# Reading an antibody interface on a Lactococcus helix-turn-helix protein

A phenylalanine sits in a loop of the target, with the antibody's heavy-chain side chains gathered around its ring. Nearby, a largely polar helix faces the light chain. The target is a helix-turn-helix domain-containing protein from Lactococcus, possibly just one domain of it, and the binder is an antibody Fv.

Target sequence: MKKENIVNANNRELQNFREYKNYSRYEMATKLEFSKSMYEKIELGFRNPSYNFLLKLKESFPDFDINLLFS

Starting design: VH: QVQLVESGPGLVQPSQSLSITCTVSGFSLSDYLVHWVRQSPGKGLEWLGVIDRDGYIKYNAAFISRLSITKDNSKSQVFFKMNSLQPNDTAVYYCDRDDWDRSTPDYWGQGTLVTVSA VL: DVLMTQSPLSLPVSLGDQASISCRSSQTLVTPFGIVYLEWYLQKPGQSPKLLIYKNSNRDYGVPDRFSGSGSGTDFTLKISRVEAEDLGVYYCFQHFFIPNTFGGGTKLEIK

Structure prediction before any mutation:
Amino acid sequence: MKKENIVNANNRELQNFREYKNYSRYEMATKLEFSKSMYEKIELGFRNPSYNFLLKLKESFPDFDINLLFS
Amino acid sequence: QVQLVESGPGLVQPSQSLSITCTVSGFSLSDYLVHWVRQSPGKGLEWLGVIDRDGYIKYNAAFISRLSITKDNSKSQVFFKMNSLQPNDTAVYYCDRDDWDRSTPDYWGQGTLVTVSA
Amino acid sequence: DVLMTQSPLSLPVSLGDQASISCRSSQTLVTPFGIVYLEWYLQKPGQSPKLLIYKNSNRDYGVPDRFSGSGSGTDFTLKISRVEAEDLGVYYCFQHFFIPNTFGGGTKLEIK
């Protein structure tokens, strides 16, 4: 199986934003309408955000610059 | 109470594979991440990778082609395998617990010295 | 990779002195939201590293208040207000904002 790091693996921008908002990962996942497990993997850089995740992020947090997740 | 113990072969011949087992106690691998770090006189401390609660991994890109990290939560063990060792891979190898609440490595094992003969 | 450069490499002190250890990153570790993923570790001879400071300025459990971390941007400092014999060893800074996570080269705090 080919091993590659995923797109947001090199930074903690989403984690930094969540901690700034003083949300737990569970609270953040709930606001974005994702499971806690899926949110955690995206935040910690173990999975790429889906298109739906990015849309929910933009809708729920227009003050977060989603371009920070891309390089 | 929290403990990580690395168990490795000590001596490895060049081009052989290294296998190290990290056995943990005082916490559950289903709740914490585990990092691997090595320390050598020439390169200091080098981060090698991390495995999450469910077994997903991030690797240091410099090692990704020859490194595999796996685990078995029910055995409280994390497995480190690195292929194609050379003398400059001689180092003390550590496993570390990532403190979920603070998001930082907080407990380190005592480390295991791996020597790759010339 | 983010290069973490520590200075000095060796810091000889007398007991009771103040000590200051510098860590510089090749990229900014300060984000728009202000949290800095930088730690300080102390490695005493024959031991594995132990966490002193997490997220730049927070002391780990049991760490005396004579230790303080500060800094911003690319420039970070660990200060020890009165050095005691138990403080001797090698200090490492560590960033985990970027992958790969990276350590500084170390600063040895030793007796003059």

All structures here are computed, so every effect on binding is a prediction rather than a measurement. Numbering runs sequentially along each chain. Binder residues are marked heavy or light, and unmarked residues belong to the target. Each step is compared with the reference, the best design so far.

## The Phe46 loop and the Asn16 helix

Step 1 combines heavy Y56F and light F33L. Heavy Tyr56 lies against Lys41, Phe46 and Arg47 and hydrogen-bonds to Arg47, while light Phe33 rests on Asn16, Phe17, Tyr20 and Phe64. Relative to the reference, the variant is predicted to bind worse and is dropped. No reliable pose emerges, so blaming either the missing hydroxyl or the missing ring would be a guess.

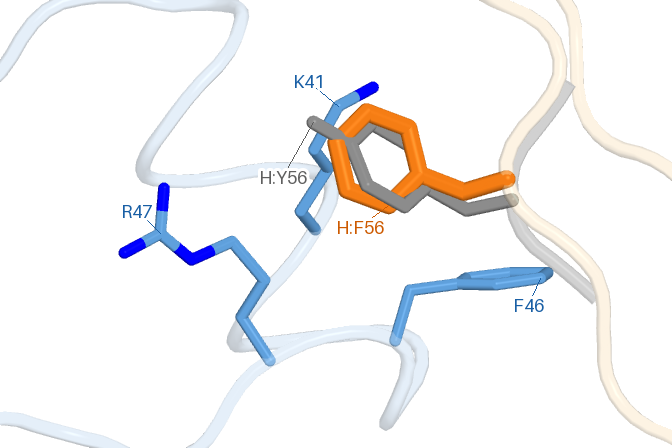
Heavy Y56F beside target Lys41, Phe46 and Arg47, with the old side chain gray, the new one orange and target residues blue. Here and below, any dashes link polar atoms that lie close in one sampled model; the text counts only contacts that most of the models share.

Step 2 makes heavy V50I, light Y37F and light F97L. Heavy Val50 touches Phe46. Light Tyr37 meets Arg12, Gln15 and Asn16 and hydrogen-bonds to Glu19, and light Phe97 runs along Asn11, Arg12 and Glu13. These substitutions are predicted to make the Fv a poorer binder, so the reference stands. The new pose is uncertain, but phenylalanine cannot supply the hydroxyl that bonds to Glu19, which is one possible cost.

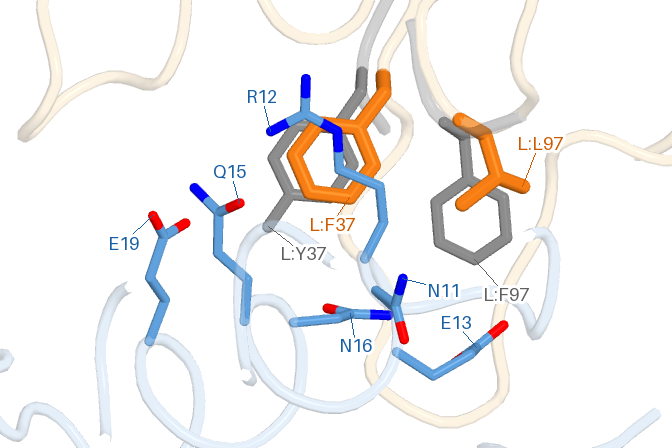
Light Y37F and F97L with target Arg12, Glu13, Asn16 and Glu19.

Step 3 brings heavy Y59A, light P32T and light F33Y. Heavy Tyr59 leans on Lys3, light Pro32 grazes Glu13, and light Phe33 covers the patch around Phe17. This variant is a far stronger predicted hit and becomes the reference.

Light Thr32 hydrogen-bonds to Glu13 and makes backbone bonds to Glu13 and Asn16. Light Tyr33 stays on Asn16, Phe17 and Tyr20, while heavy Ala59 has no lasting contact. Elsewhere, heavy Lys58 gains bonds to Asn10 and the Ala9 backbone. Threonine offers a backbone NH and a hydroxyl, both absent in proline, which plausibly suits a glutamate partner. Still, no single substitution can take the credit.

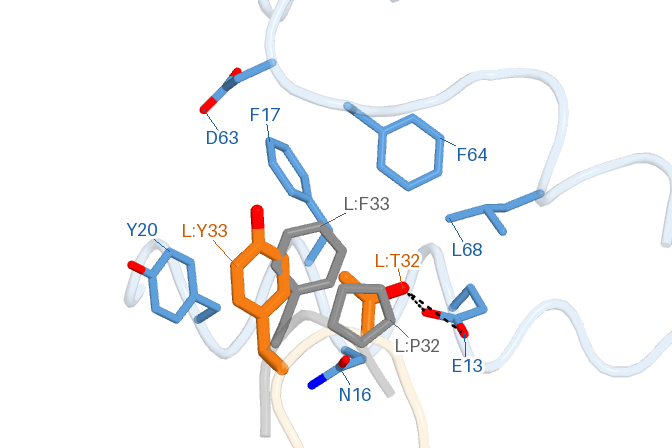
Light F33Y and P32T with target Glu13, Asn16, Phe17 and Tyr20.

## The target's N-terminus and Arg25

Step 4 pairs heavy I57W with light F98N. Heavy Ile57 only brushes Ile6 and Phe46, as light Phe98 does Asn10. The pair weakens predicted binding and is not kept. Heavy Trp57 reaches Glu4 and Asn5, but light Asn98 finds no stable partner and heavy Lys58 loses its bonds to Ala9 and Asn10. The new contacts may come at the expense of more useful ones.

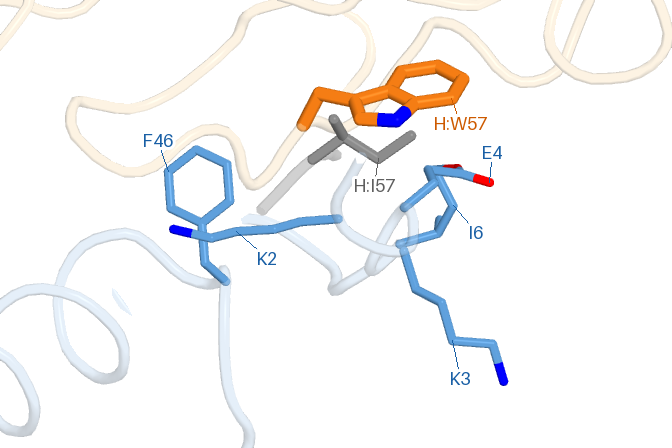
Heavy I57W with target Lys3, Glu4, Ile6 and Phe46.

Step 5 makes heavy A59Y and heavy W100T. Heavy Ala59 has no regular partner, whereas heavy Trp100 lies on Arg25, Lys36 and Glu40 and bonds to Arg25 through its backbone. Relative to the reference, this design is predicted to bind better, and both substitutions carry forward.

The restored heavy Tyr59 contacts Lys3 and Ile6, and the backbones of heavy Ile64 and Leu67 bond to Lys3 again. Heavy Thr100 keeps the backbone bond to Arg25. The gain could reflect a recovered hold on the N-terminus, a better fit of small, polar threonine among charged residues, or both.

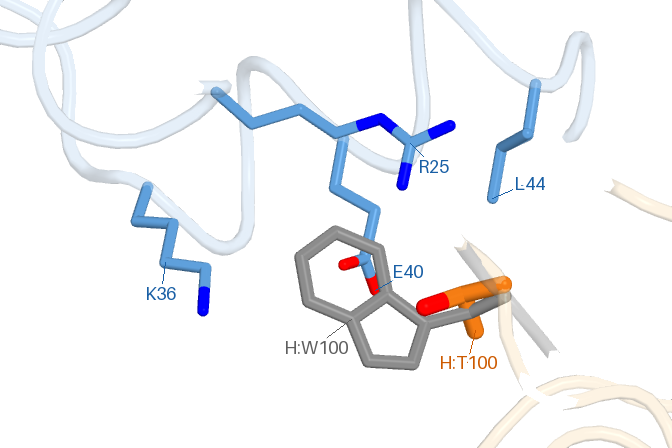
Heavy W100T with target Arg25, Lys36, Glu40 and Leu44.

## Around Glu19 and Lys41

Step 6 tries heavy I51L and light I35V. Heavy Ile51 scarcely reaches Phe46, and light Ile35 rests on Glu19. The substitutions give a roughly equivalent binder in the prediction, and the reference stays. Light Val35 shifts to Asn16, and heavy Leu51 makes no consistent contact. Heavy Asp52 loses its salt bridge to Lys41, perhaps offset by new heavy-chain hydrogen bonds to Ser37 and Arg25.

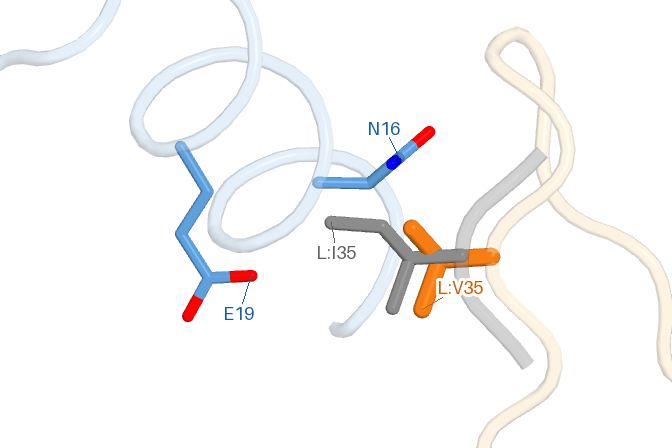
Light I35V with target Asn16 and Glu19.

Step 7 combines heavy D54E and light I35Y. Heavy Asp54 forms a salt bridge with Lys41, and light Ile35 touches Glu19. The result is a comparable predicted hit and is not adopted. Heavy Glu54 keeps the bridge and reaches Ser37, while light Tyr35 spans Asn16 and Glu19. The added contacts bring no clear benefit, suggesting that both positions have some freedom in size.

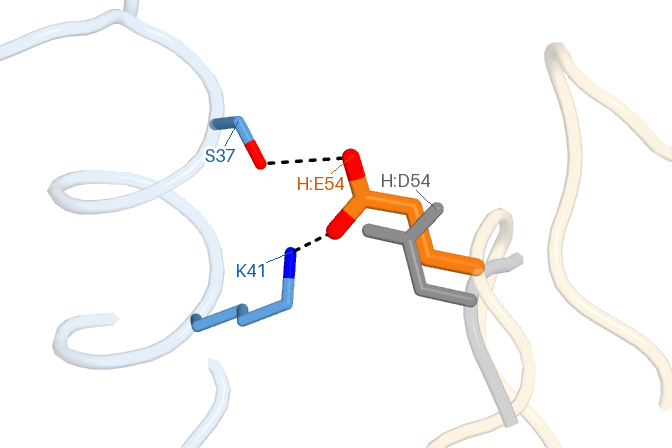
Heavy D54E with target Ser37 and Lys41.

Step 8 makes heavy Y56R and I57L. Heavy Tyr56 covers Lys41, Phe46 and Arg47, and heavy Ile57 skims Ile6 and Phe46. The pair leaves computed binding essentially unchanged, and the reference holds. Heavy Leu57 remains peripheral. Heavy Arg56 keeps the tyrosine's partners, although its charge sits near Arg47 and the bridge from heavy Asp52 to Lys41 disappears. Arginine's long stem and flat tip may stand in for the ring.

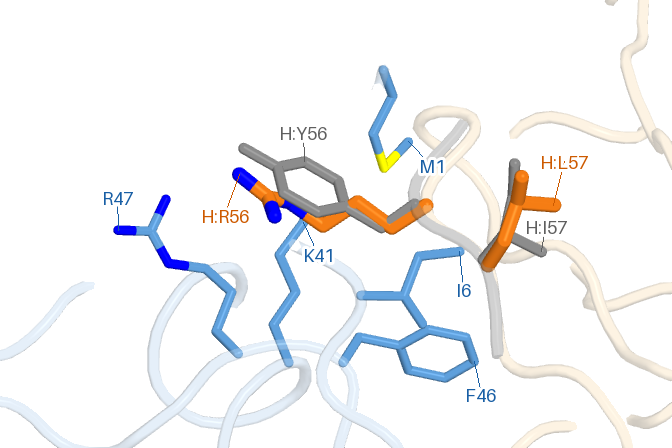
Heavy Y56R and I57L with target Ile6, Lys41, Phe46 and Arg47.

## Gln15, Phe46 and the Asn10 loop

Step 9 introduces heavy S103Y and light F98W. Heavy Ser103 hydrogen-bonds to Gln15, and light Phe98 grazes Asn10. Relative to the reference, the variant is expected to bind worse and is set aside. Heavy Tyr103 turns to Arg25 and Leu44, and light Trp98 reaches Ser71. Backbone bonds from heavy Thr100 to Arg25 and heavy Asp101 to Gln15 vanish, so the added bulk may displace CDR-H3.

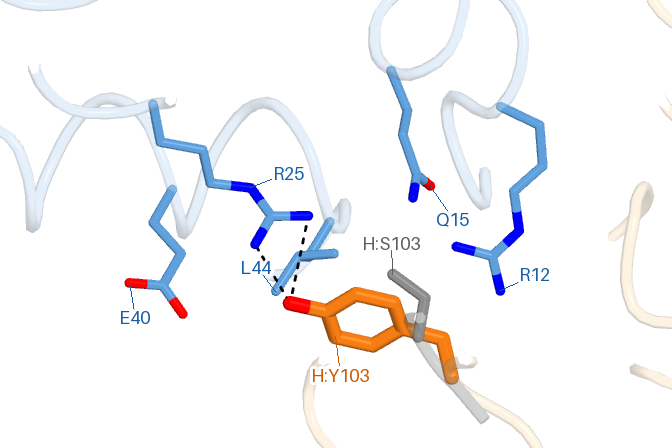
Heavy S103Y with target Gln15, Arg25 and Leu44.

Step 10 joins heavy D52L, heavy Y56R and light Y33F. Heavy Asp52 pairs with Lys41 and touches Phe46, heavy Tyr56 lies on both and on Arg47, and light Tyr33 covers Asn16, Phe17 and Tyr20. The set is predicted to make a far poorer binder and is discarded. The complex cannot be placed with confidence. Since heavy Y56R appears tolerated in step 8, suspicion falls on the lost carboxylate, the lost light-chain hydroxyl or the combination.

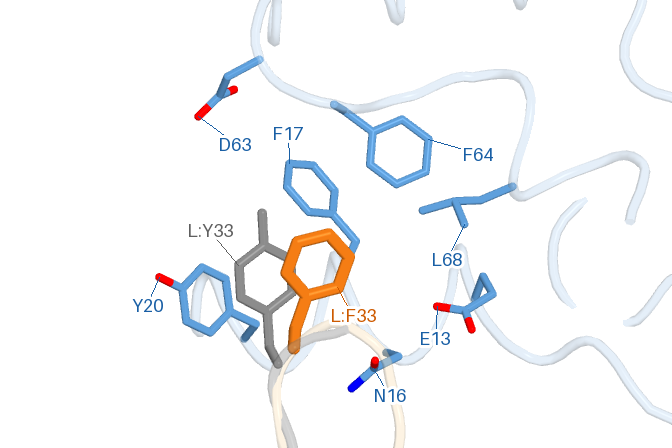
Light Y33F with target Asn16, Phe17, Tyr20 and Asp63.

Step 11 makes heavy K58D, heavy S103A and light F98P. Heavy Lys58 bonds to Asn10 and the backbones of Ala9 and Leu44, lying against Phe46 and near Arg12. Heavy Ser103 bonds to Gln15, and light Phe98 brushes Asn10. This binder is a far weaker predicted hit, so the reference remains.

Heavy Asp58 touches Val7 and Phe46 but makes none of lysine's hydrogen bonds. Heavy Ala103 gives up Gln15, and light Pro98 stays marginal. An acid near Arg12 might look attractive, yet backbone carbonyls need a donor, which aspartate lacks. That may explain part of the loss.

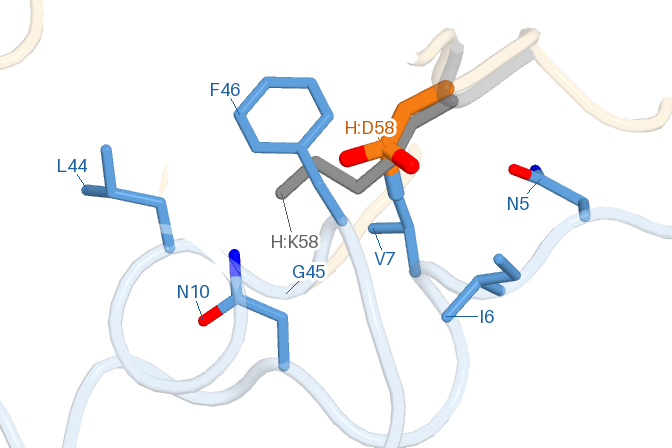
Heavy K58D with target Val7, Asn10, Leu44 and Phe46.

Step 12 pairs heavy D54E with light I99R. Heavy Asp54 bridges to Lys41, and light Ile99 nestles against Asn8 and Ala9. The pair weakens modelled binding and is dropped. Heavy Glu54 keeps its bridge, but light Arg99 only skims Val7 and Leu44, and heavy Lys58 lets go of Ala9 and Asn10. Given step 7, the arginine is the likelier cause, perhaps through its length and charge.

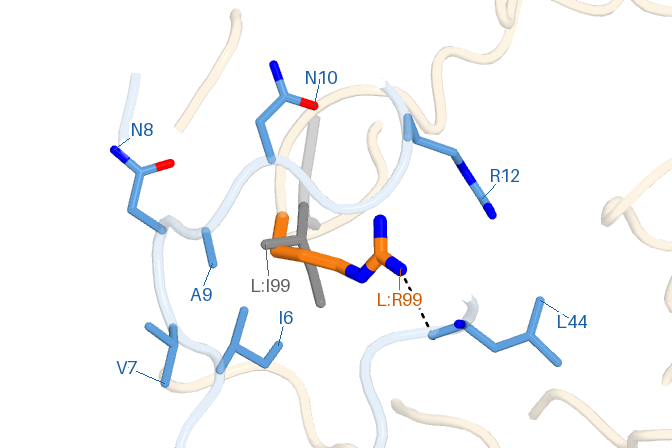
Light I99R with target Val7, Asn8, Ala9, Asn10 and Leu44.

## Charged side chains and neighbouring loops

Step 13 combines heavy Y56R, heavy D101K and light Y37L. Heavy Tyr56 rests on Lys41, Phe46 and Arg47. Heavy Asp101 has a salt bridge to Arg25 and a backbone bond to Gln15, while light Tyr37 spans Arg12, Gln15, Asn16 and Glu19. Relative to the reference, this design is predicted to bind far worse and is not kept.

Heavy Arg56 retains its packing, but heavy Lys101 hardly engages the target and light Leu37 keeps only Arg12. Reversing a charge beside Arg25 and removing the tyrosine's hydrogen bonds are both plausible costs.

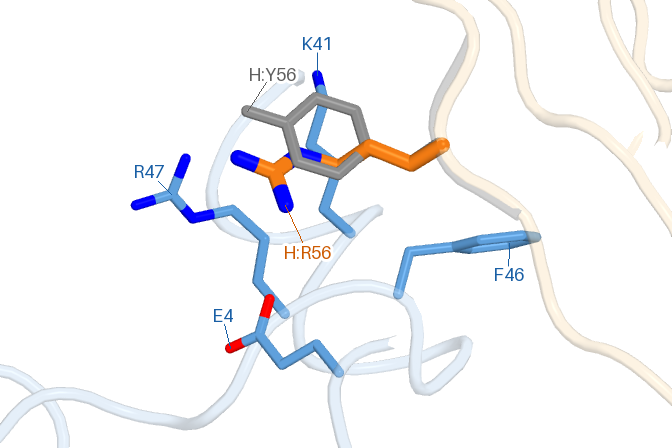
Heavy Y56R with target Lys41, Phe46 and Arg47.

Step 14 makes heavy R53H, heavy T100N and light K55Q. Heavy Arg53 and light Lys55 form salt bridges with Glu40 and Glu19 respectively, and the heavy Thr100 backbone bonds to Arg25. The substitutions are expected to make a far poorer binder, leaving the reference in place. Heavy Asn100 preserves the backbone bond, but heavy His53 scarcely reaches Glu40 and light Gln55 offers Glu19 only a hydrogen bond. Lost charge pairing is the likeliest explanation.

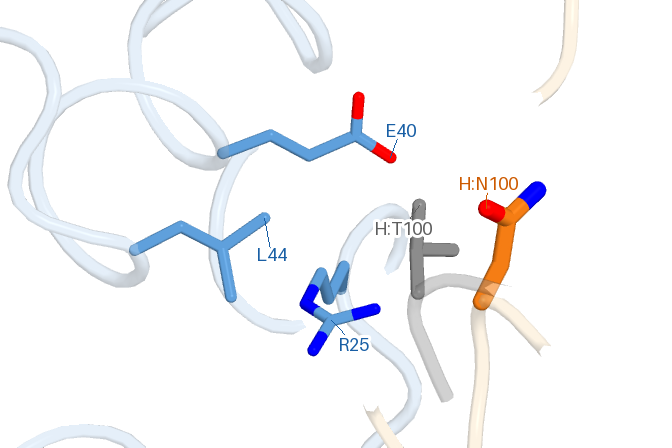
Heavy T100N with target Arg25, Glu40 and Leu44.

Step 15 brings light G34D, F98V and I99V. Light Gly34 grazes Asn16, light Phe98 grazes Asn10, and light Ile99 sits on Asn8 and Ala9. The variant is a comparable hit in the prediction and is not carried forward. Light Asp34 and Val98 remain at the fringe, while light Val99 holds Asn8 and Ala9 and adds Asn10. Valine seems to preserve a compact fit that arginine does not.

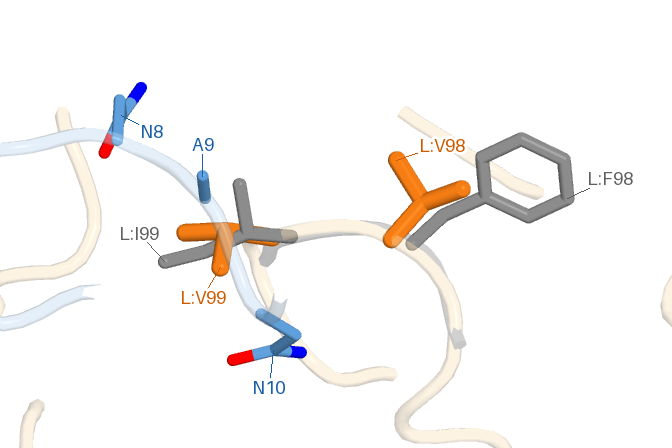
Light I99V and F98V with target Asn8, Ala9 and Asn10.

Step 16 pairs heavy Y56F with heavy S103D. Heavy Tyr56 contacts Lys41, Phe46 and Arg47, and heavy Ser103 bonds to Gln15. The pair weakens predicted binding, and the reference stays. Heavy Phe56 keeps the same neighbours. Heavy Asp103 still bonds to Gln15 and gains a bridge to Arg25, but it lies near Glu19, and heavy Asp101 loses its bond to Gln15. Repulsion may outweigh the new bridge, although heavy Y56F, also present in step 1, cannot be cleared.

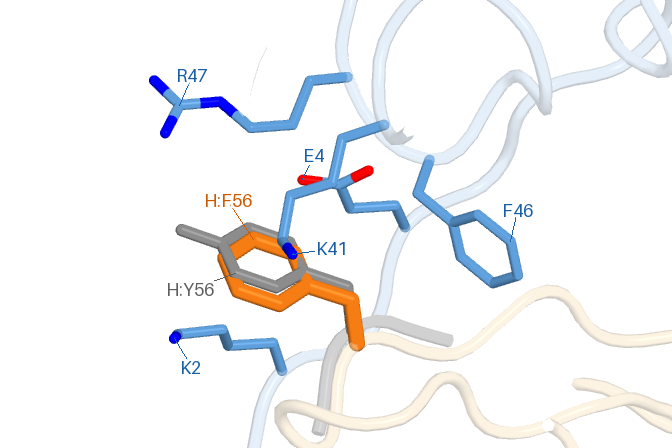
Heavy Y56F with target Lys41, Phe46 and Arg47.

## The whole interface

The best design overall comes from step 5 and is predicted to bind far better than the start. It carries light P32T, light F33Y and heavy W100T, with heavy Tyr59 back in place.

Final design: VH: QVQLVESGPGLVQPSQSLSITCTVSGFSLSDYLVHWVRQSPGKGLEWLGVIDRDGYIKYNAAFISRLSITKDNSKSQVFFKMNSLQPNDTAVYYCDRDDTDRSTPDYWGQGTLVTVSA VL: DVLMTQSPLSLPVSLGDQASISCRSSQTLVTTYGIVYLEWYLQKPGQSPKLLIYKNSNRDYGVPDRFSGSGSGTDFTLKISRVEAEDLGVYYCFQHFFIPNTFGGGTKLEIK

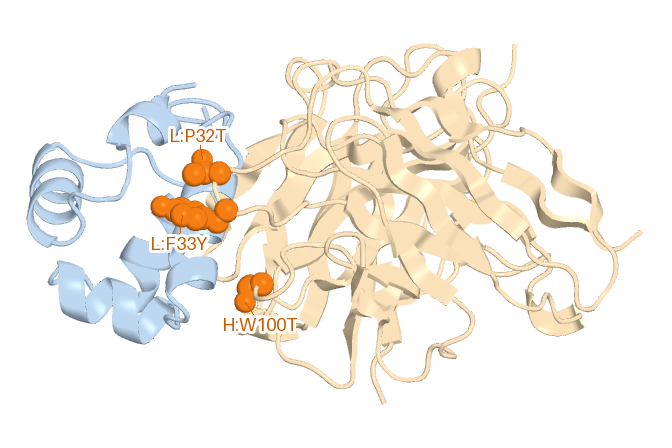
The final complex, with the target pale blue, the binder pale orange and side chains that differ from the start as orange spheres.

Because every step changes several residues, preferences at single positions are inferences. Along the Asn16 helix, the predictions favor hydrogen-bonding side chains: light Thr32 at Glu13, light Tyr33 over Phe17 and Tyr20, and light Tyr37 reaching Glu19. Around Phe46 and the N-terminus, they favor a long donor at heavy 58, tyrosine at heavy 59 and a compact hydrophobic residue at light 99. In CDR-H3, they favor small, neutral hydroxyl side chains at heavy 100 and 103.

They also favor matched charges: acids at heavy 52 and 54 for Lys41 and at heavy 101 for Arg25, and bases at heavy 53 for Glu40 and light 55 for Glu19. Light 35 appears permissive, and heavy 56 can accept arginine in at least one setting. The predictions argue against neutralizing or reversing the paired charges, stripping the light-chain tyrosines, placing an acid at heavy 58 or 103, and adding bulk at heavy 57, heavy 103 or light 99.